# Side-chain swaps in a minibinder against a Bacillaceae DUF370 protein

The binder covered a mixed surface on its target, a DUF370 domain-containing protein from Bacillaceae: an exposed, largely hydrophobic strand flanked by helices, with glutamates on one side and lysines and leucines on the other.

Target sequence: MYVHAGEDMMIRSNEIIAILERETVEYSQEIQKFLQHKEDLIINLSNGDFKSLIITQPHIYFSPIASSTLKKRLLDMKDHELMI

Starting binder, 93 residues: GLEPIPDLAARLVAERGAEQGIDPDNLRVEPIPDNGVYLSRREPGGRLVFAIFLNRQAEPALRAILPTLVDAFLDAFLALDERHRRIMERARQ

Predicted starting complex, target first:
Amino acid sequence: MYVHAGEDMMIRSNEIIAILERETVEYSQEIQKFLQHKEDLIINLSNGDFKSLIITQPHIYFSPIASSTLKKRLLDMKDHELMI
Amino acid sequence: GLEPIPDLAARLVAERGAEQGIDPDNLRVEPIPDNGVYLSRREPGGRLVFAIFLNRQAEPALRAILPTLVDAFLDAFLALDERHRRIMERARQ
């Protein structure tokens, strides 16, 4: 199952490890250090005004989609799977 | 067996939050389906800063980086709390 993460990019939901709100990324030295070691894996789907960071296997996405929107999309998908 | 991700996250948030002097009532750790966890904060202005940890197929990878994500969440909490205090102090001056 796939979730839209900005532009024309679709991400497999089962590859998502974590989604961080922009403020967590902006105000955390730990995330900045983490990202420094992952530069080659970063895919920027925003035009510099990102709203969330999506950590997957293997890529890290800067997404223009709010983390609350992505959370809702993913939780709605899980509810559908549990009902099948 | 392995400690469920929501329980591990809650323990890390509680222990590391206490080390930083954070009131545990201002932090929320909520389980989500398939061994996931949702972290959020509450502040007097109602603003939430959160991280979302998802996905049973990604559990080993999530477990490996979870301490880093918890620290990042707490770092952001403290930075935003300090910014809020500075704004309130300026409003009184």

The binder's third strand paired with the target backbone at Ile19 and Glu21, while its second helix ran across target Ile17, Leu20, Tyr27 and Ile31. Nobody measured binding here, so every structure and outcome is a computed prediction. Each mutant was built from and compared with the baseline, meaning the best design up to that point.

## 1. Arg47Tyr, Leu54Asp and Ala76Val

No effect on affinity was expected from these swaps. Binder position 54 lost its packing against target Leu74 and Lys78, while Val76 reached beyond target Thr24 to Glu23 and Tyr27. Position 47 hardly participated either way. Gains and losses may have cancelled, and the starting design remained the baseline.

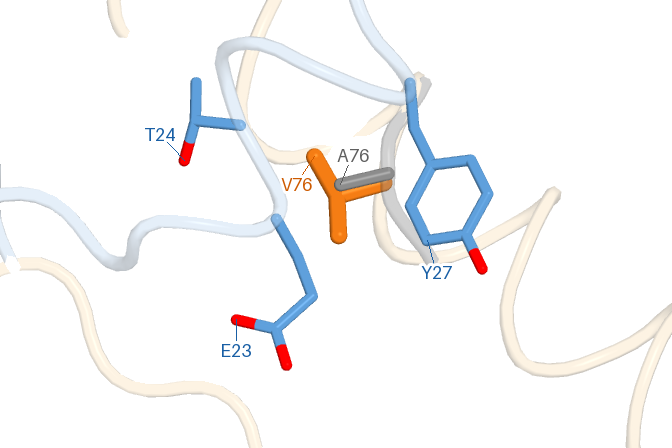
Ala76Val beside target Glu23, Thr24 and Tyr27, with the old side chain in gray, the new one in orange and target residues in blue. Dashes in these pictures mark polar contacts in a single prediction; the text counts only contacts that most of the models share.

## 2. Leu69Glu

With Leu69Glu present, the binder's hold was predicted to loosen. Leucine had rested against target Leu20, whereas glutamate found no stable partner, and the binder shifted. A carboxylate probably suited this hydrophobic spot poorly, since burying a charge costs hydration. The swap was dropped.

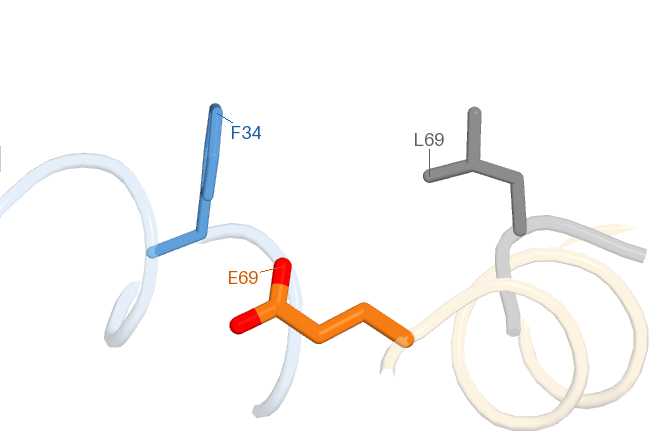
Leu69Glu with target Phe34, the old binder superimposed on the new pose.

## 3. Arg47Gln

Arg47Gln left the binder's modelled binding about the same. Arginine had only grazed target Glu23, and glutamine made no lasting contact, so the positive charge apparently contributed little. The baseline stood.

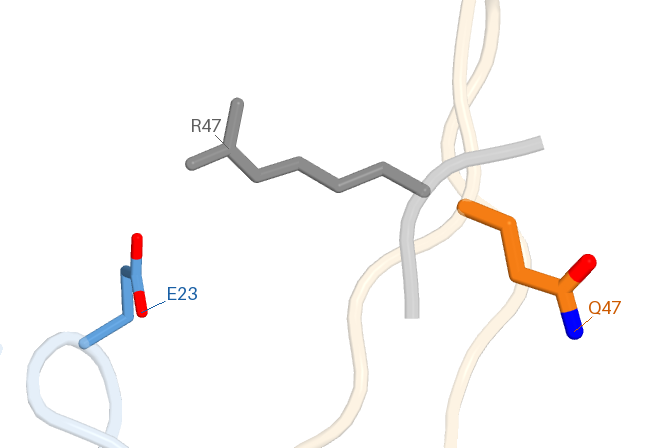
Arg47Gln near target Glu23.

## 4. Leu69Glu and Ala76Lys

The pair's predicted effect on affinity was negligible. Binder position 69 again lost target Leu20 and the pose moved, but Lys76 formed a salt bridge with target Glu30, replacing alanine's contact with target Thr24. Because Leu69Glu alone had fared worse, the lysine plausibly compensated. Neither swap was kept.

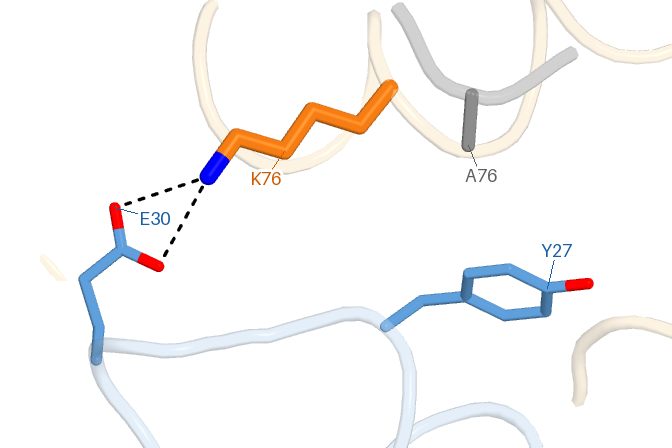
Ala76Lys with target Tyr27 and Glu30, the old binder superimposed on the new pose.

## 5. Pro33Leu

With Pro33Leu in place, the binder's grip was expected to hold. Leucine settled against target Leu75 and Lys78, which the loop proline had only brushed. However, binder Ile52 and Leu54 lost target Lys71 and Leu74, respectively, perhaps offsetting the gain. Proline stayed.

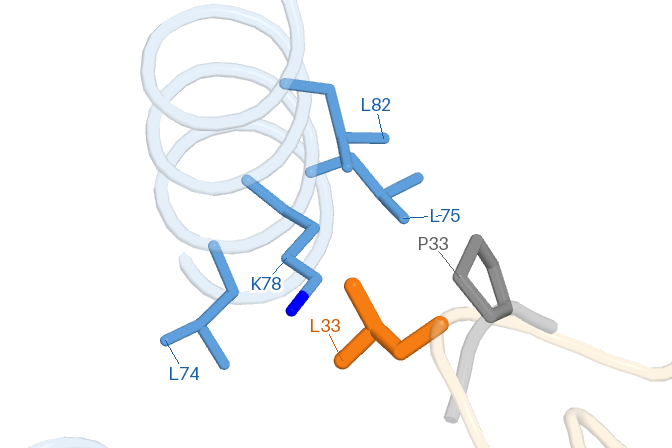
Pro33Leu among target Leu74, Leu75, Lys78 and Leu82.

## 6. Gln57His

The Gln57His mutant was predicted to bind much like the baseline. This binder loop position traded a hydrogen bond to target Asn14 for packing against it. Along the third strand, binder Phe53 gained contacts while its neighbours lost some. The swap was not retained.

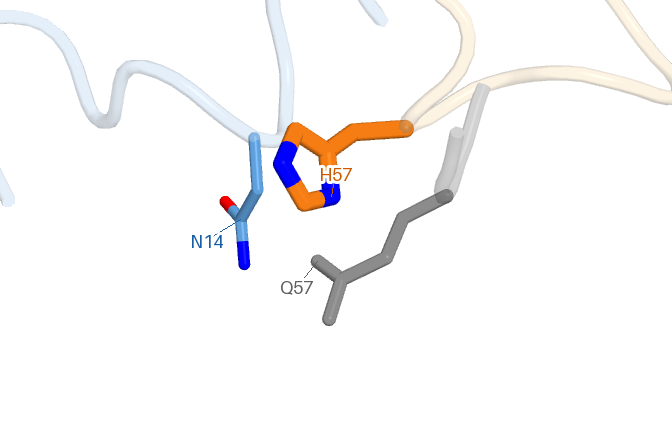
Binder Gln57His beside target Asn14.

## 7. Tyr38Trp and Ala72Ser

The computed effect on affinity was essentially neutral. On the binder's second strand, tryptophan only skimmed target Lys71, where tyrosine had packed. On its second helix, position 72 exchanged packing against target Ile31 for hydrogen bonds to that residue's backbone and to target Ser28. A small polar group seemed tolerable there, but the baseline was unchanged.

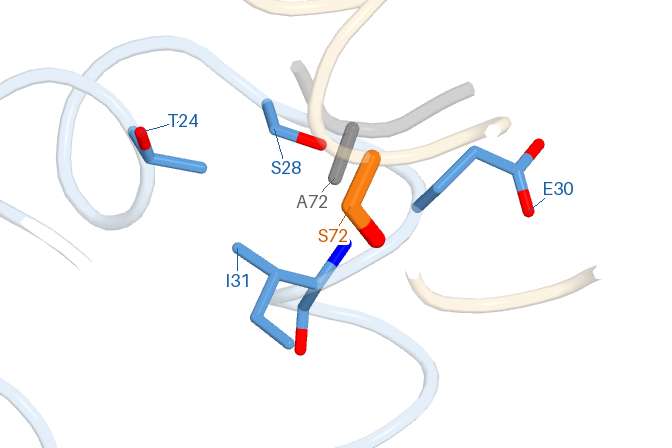
Ala72Ser with target Thr24, Ser28, Glu30 and Ile31.

## 8. Phe50Arg, Leu54Val and Asp75Ile

With all three present, the modelled hold loosened. Binder Arg50 made a salt bridge to target Glu21 but lacked phenylalanine's backbone pairing with it and packing against target Ser67 and Ser68. Val54 no longer reached target Leu74 and Lys78, and position 75 moved from target Ser28 to Tyr27. Disrupted strand pairing was a plausible cause, though no swap was isolated. All were discarded.

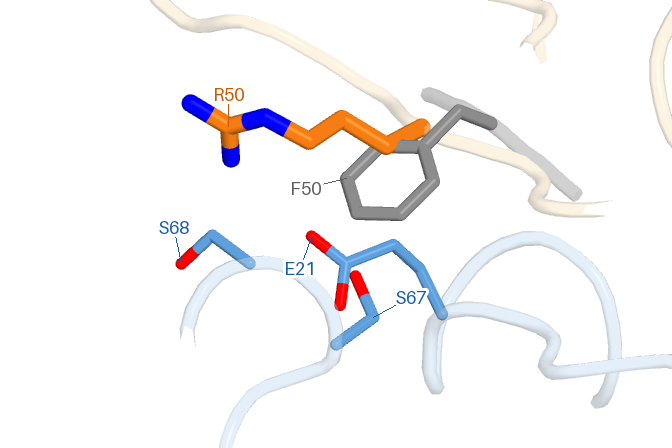
Phe50Arg with target Glu21, Ser67 and Ser68.

## 9. Asp75Leu and Leu80Arg

These swaps made the binder's predicted binding worse. Leu75 removed a negative charge near target Glu30 but scarcely met the surface. Further along the binder helix, Arg80 formed a salt bridge with target Glu23 while losing target Tyr27. An exposed ion pair may have been poor compensation for packing against an aromatic ring, although either swap could have contributed. Neither was kept.

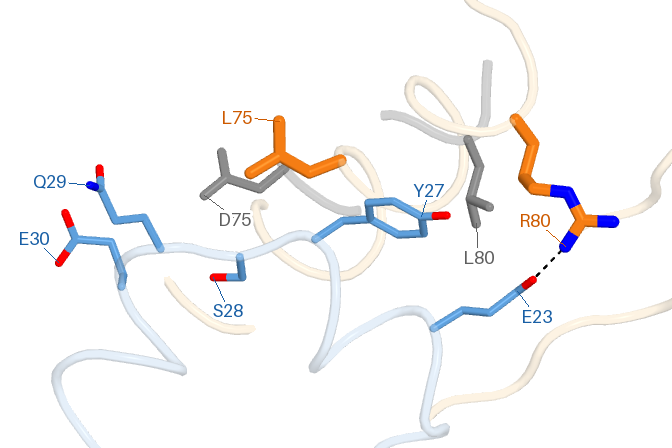
Asp75Leu and Leu80Arg with target Glu23, Tyr27, Ser28, Gln29 and Glu30.

## 10. Ala51Leu, Leu54Val and Ala61Thr

No net effect on affinity was expected. Binder Leu51 gained backbone pairing with target Ile19 and packed against it and target Lys71. Meanwhile, the shorter Val54 barely reached target Lys78, and Thr61 kept target Ile17 but lost target Gln57. Contact seemed merely redistributed, and the baseline stood.

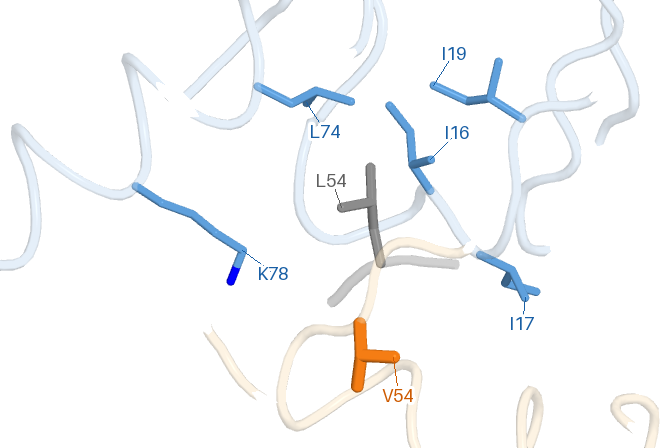
Leu54Val with target Ile16, Ile17, Ile19, Leu74 and Lys78.

## 11. Tyr38Glu and Asp75Ala

With both swaps present, the predicted hold stayed steady. Binder Glu38 kept the packing against target Lys71 and added a salt bridge. Ala75 removed the like charge near target Glu30 but made only glancing contacts. The seemingly better electrostatics brought no clear benefit, so neither went forward.

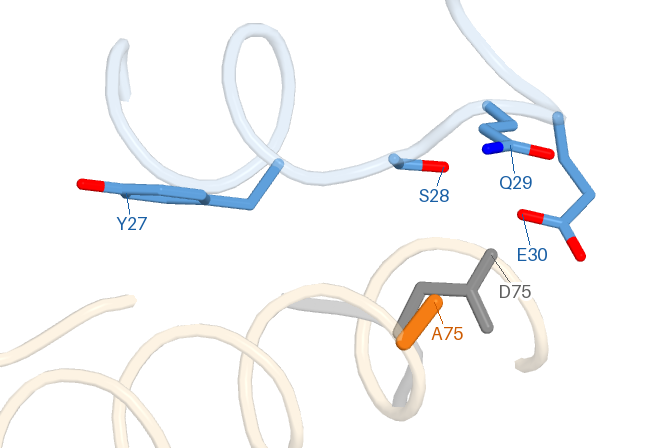
Asp75Ala with target Tyr27, Ser28, Gln29 and Glu30.

## 12. Tyr38Asp and Ala72Asn

This mutant was computed to bind worse. Binder Asp38 formed a salt bridge with target Lys71 but lost the packing that tyrosine and glutamate had provided. Asn72 hydrogen-bonded to target Ser28 and lay against target Glu30 and Ile31. These contacts did not clearly explain the decline, and both swaps were dropped.

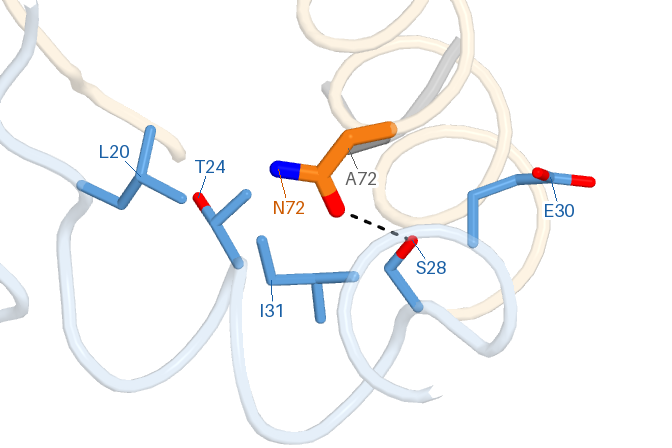
Ala72Asn with target Leu20, Thr24, Ser28, Glu30 and Ile31.

## 13. Ala51Ser, Ile52Met and Phe53Leu

The predicted effect on affinity was strongly beneficial. The pose shifted, and backbone pairing with target Ile19 passed from binder position 52 to 53. Ser51 hydrogen-bonded to target Glu21 and Lys71, where alanine had hardly touched anything. Met52 lay against target Leu20 instead of Ile19 and Lys71, and Leu53 met target Lys71 and Leu75 instead of Ala18. Binder Asn55 also paired with the backbone of target Ile17.

This looked like a one-residue slip in strand register. Side chains alternate faces along a strand, so such a slip gives each a new environment. Extended pairing probably outweighed lost packing, including that of binder Leu54 against target Leu74. No single swap could be credited, and all three entered the new baseline.

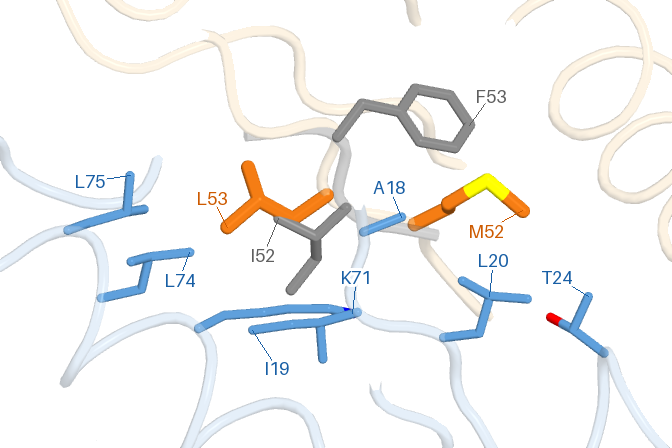
Ile52Met and Phe53Leu with target Ala18, Ile19, Leu20, Thr24, Lys71, Leu74 and Leu75, the old binder superimposed on the new pose.

## 14. Asp34Pro

With Asp34Pro added, the hold was predicted to tighten. Aspartate had grazed target Lys78, and proline only brushed target Leu75, so direct contact explained little. Elsewhere, binder Leu53 gained target Leu74 while binder Asn35 lost target Leu75. Proline restricts backbone motion and may have steadied this loop. The mutant became the baseline.

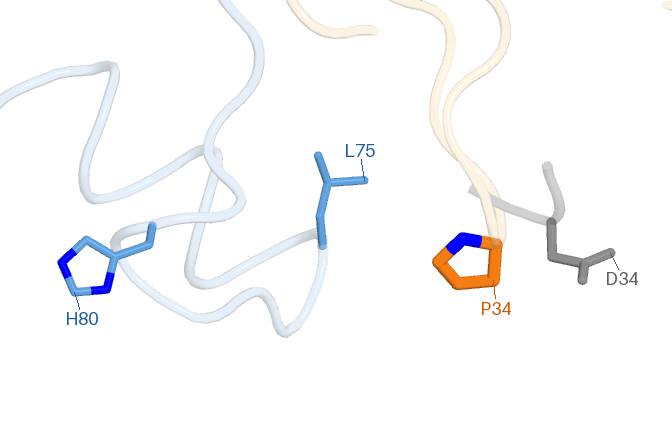
Asp34Pro near target Leu75 and His80.

## 15. Ala61Ser

Ala61Ser made no appreciable difference to modelled binding. Like threonine earlier, serine at this helix position kept target Ile17 and lost target Gln57, suggesting that the latter contact mattered little. Alanine stayed.

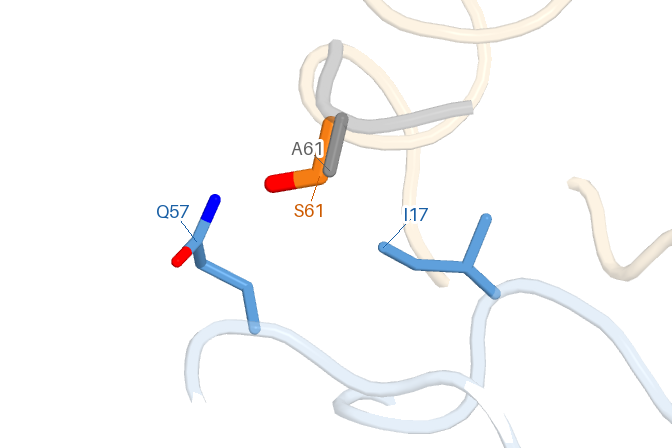
Ala61Ser beside target Ile17 and Gln57.

## 16. Tyr38Gln and Ser51Ala

The expected effect on affinity was beneficial. Binder Gln38 hydrogen-bonded to target Lys71, which tyrosine had barely reached in this baseline. Ala51 gave up serine's side-chain bonds, but its backbone paired with target Glu21 and bonded to target Thr24. Binder Arg41 also gained salt bridges to target Glu21 and Glu23. The serine hydroxyl thus appeared dispensable, at least alongside Gln38, although the swaps' contributions could not be separated. Both were kept.

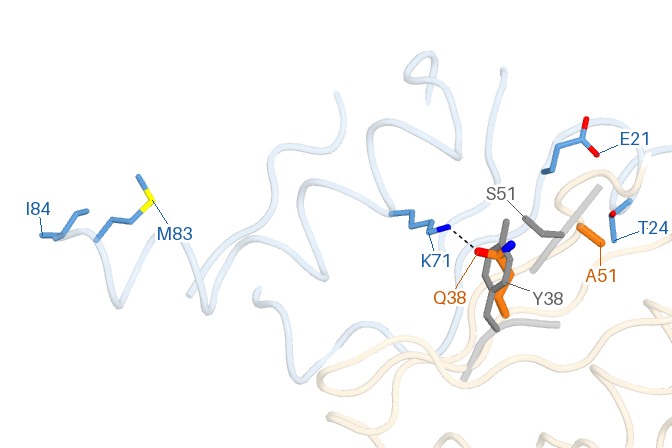
Ser51Ala and Tyr38Gln with target Glu21, Thr24, Lys71, Met83 and Ile84.

## The best design and what the predictions favored

Mutant 16 was the best overall, with a confidently modelled interface and far better predicted binding than the start. It carried Asp34Pro, Tyr38Gln, Ile52Met and Phe53Leu, with position 51 back at alanine.

Final binder: GLEPIPDLAARLVAERGAEQGIDPDNLRVEPIPPNGVQLSRREPGGRLVFAMLLNRQAEPALRAILPTLVDAFLDAFLALDERHRRIMERARQ

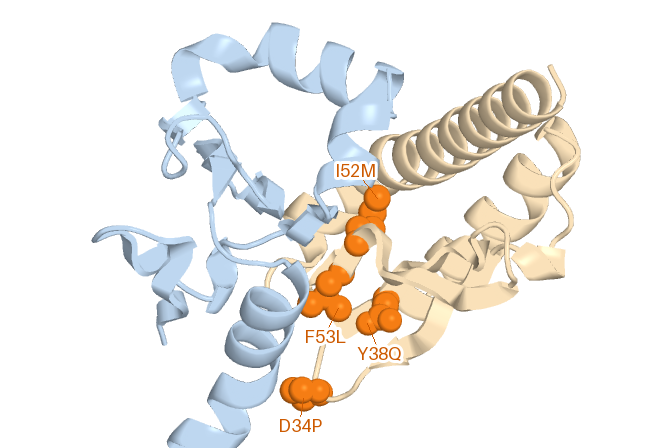
The final complex, with the target in pale blue, the binder in pale orange and side chains that differ from the start as orange spheres.

Above all, the predictions favored an extended strand pairing, with binder positions 51, 53 and 55 bonded to the backbone of target Glu21, Ile19 and Ile17. Alanine sufficed at 51, while nonpolar Met52 covered target Leu20 and Leu53 met target Lys71 and Leu75. Around them, the favored binder had an aromatic ring at 50, a loop proline at 34, a neutral hydrogen-bonding side chain at 38 and arginine at 41 facing the target's glutamates.

On the binder's second helix, the favored surface was largely hydrophobic: Ala61, Leu62 and Ile65 over target Ile17, a small residue at 72 by target Ile31, and Ala79 and Leu80 against target Tyr27.

The predictions argued against glutamate at binder position 69 on its own. Less certainly, because they came with other swaps, they also disfavored arginine at 50 or 80, bulky aliphatic residues at 75, and Asp38 with Asn72. Salt bridges gained at the expense of packing or backbone pairing never beat the baseline.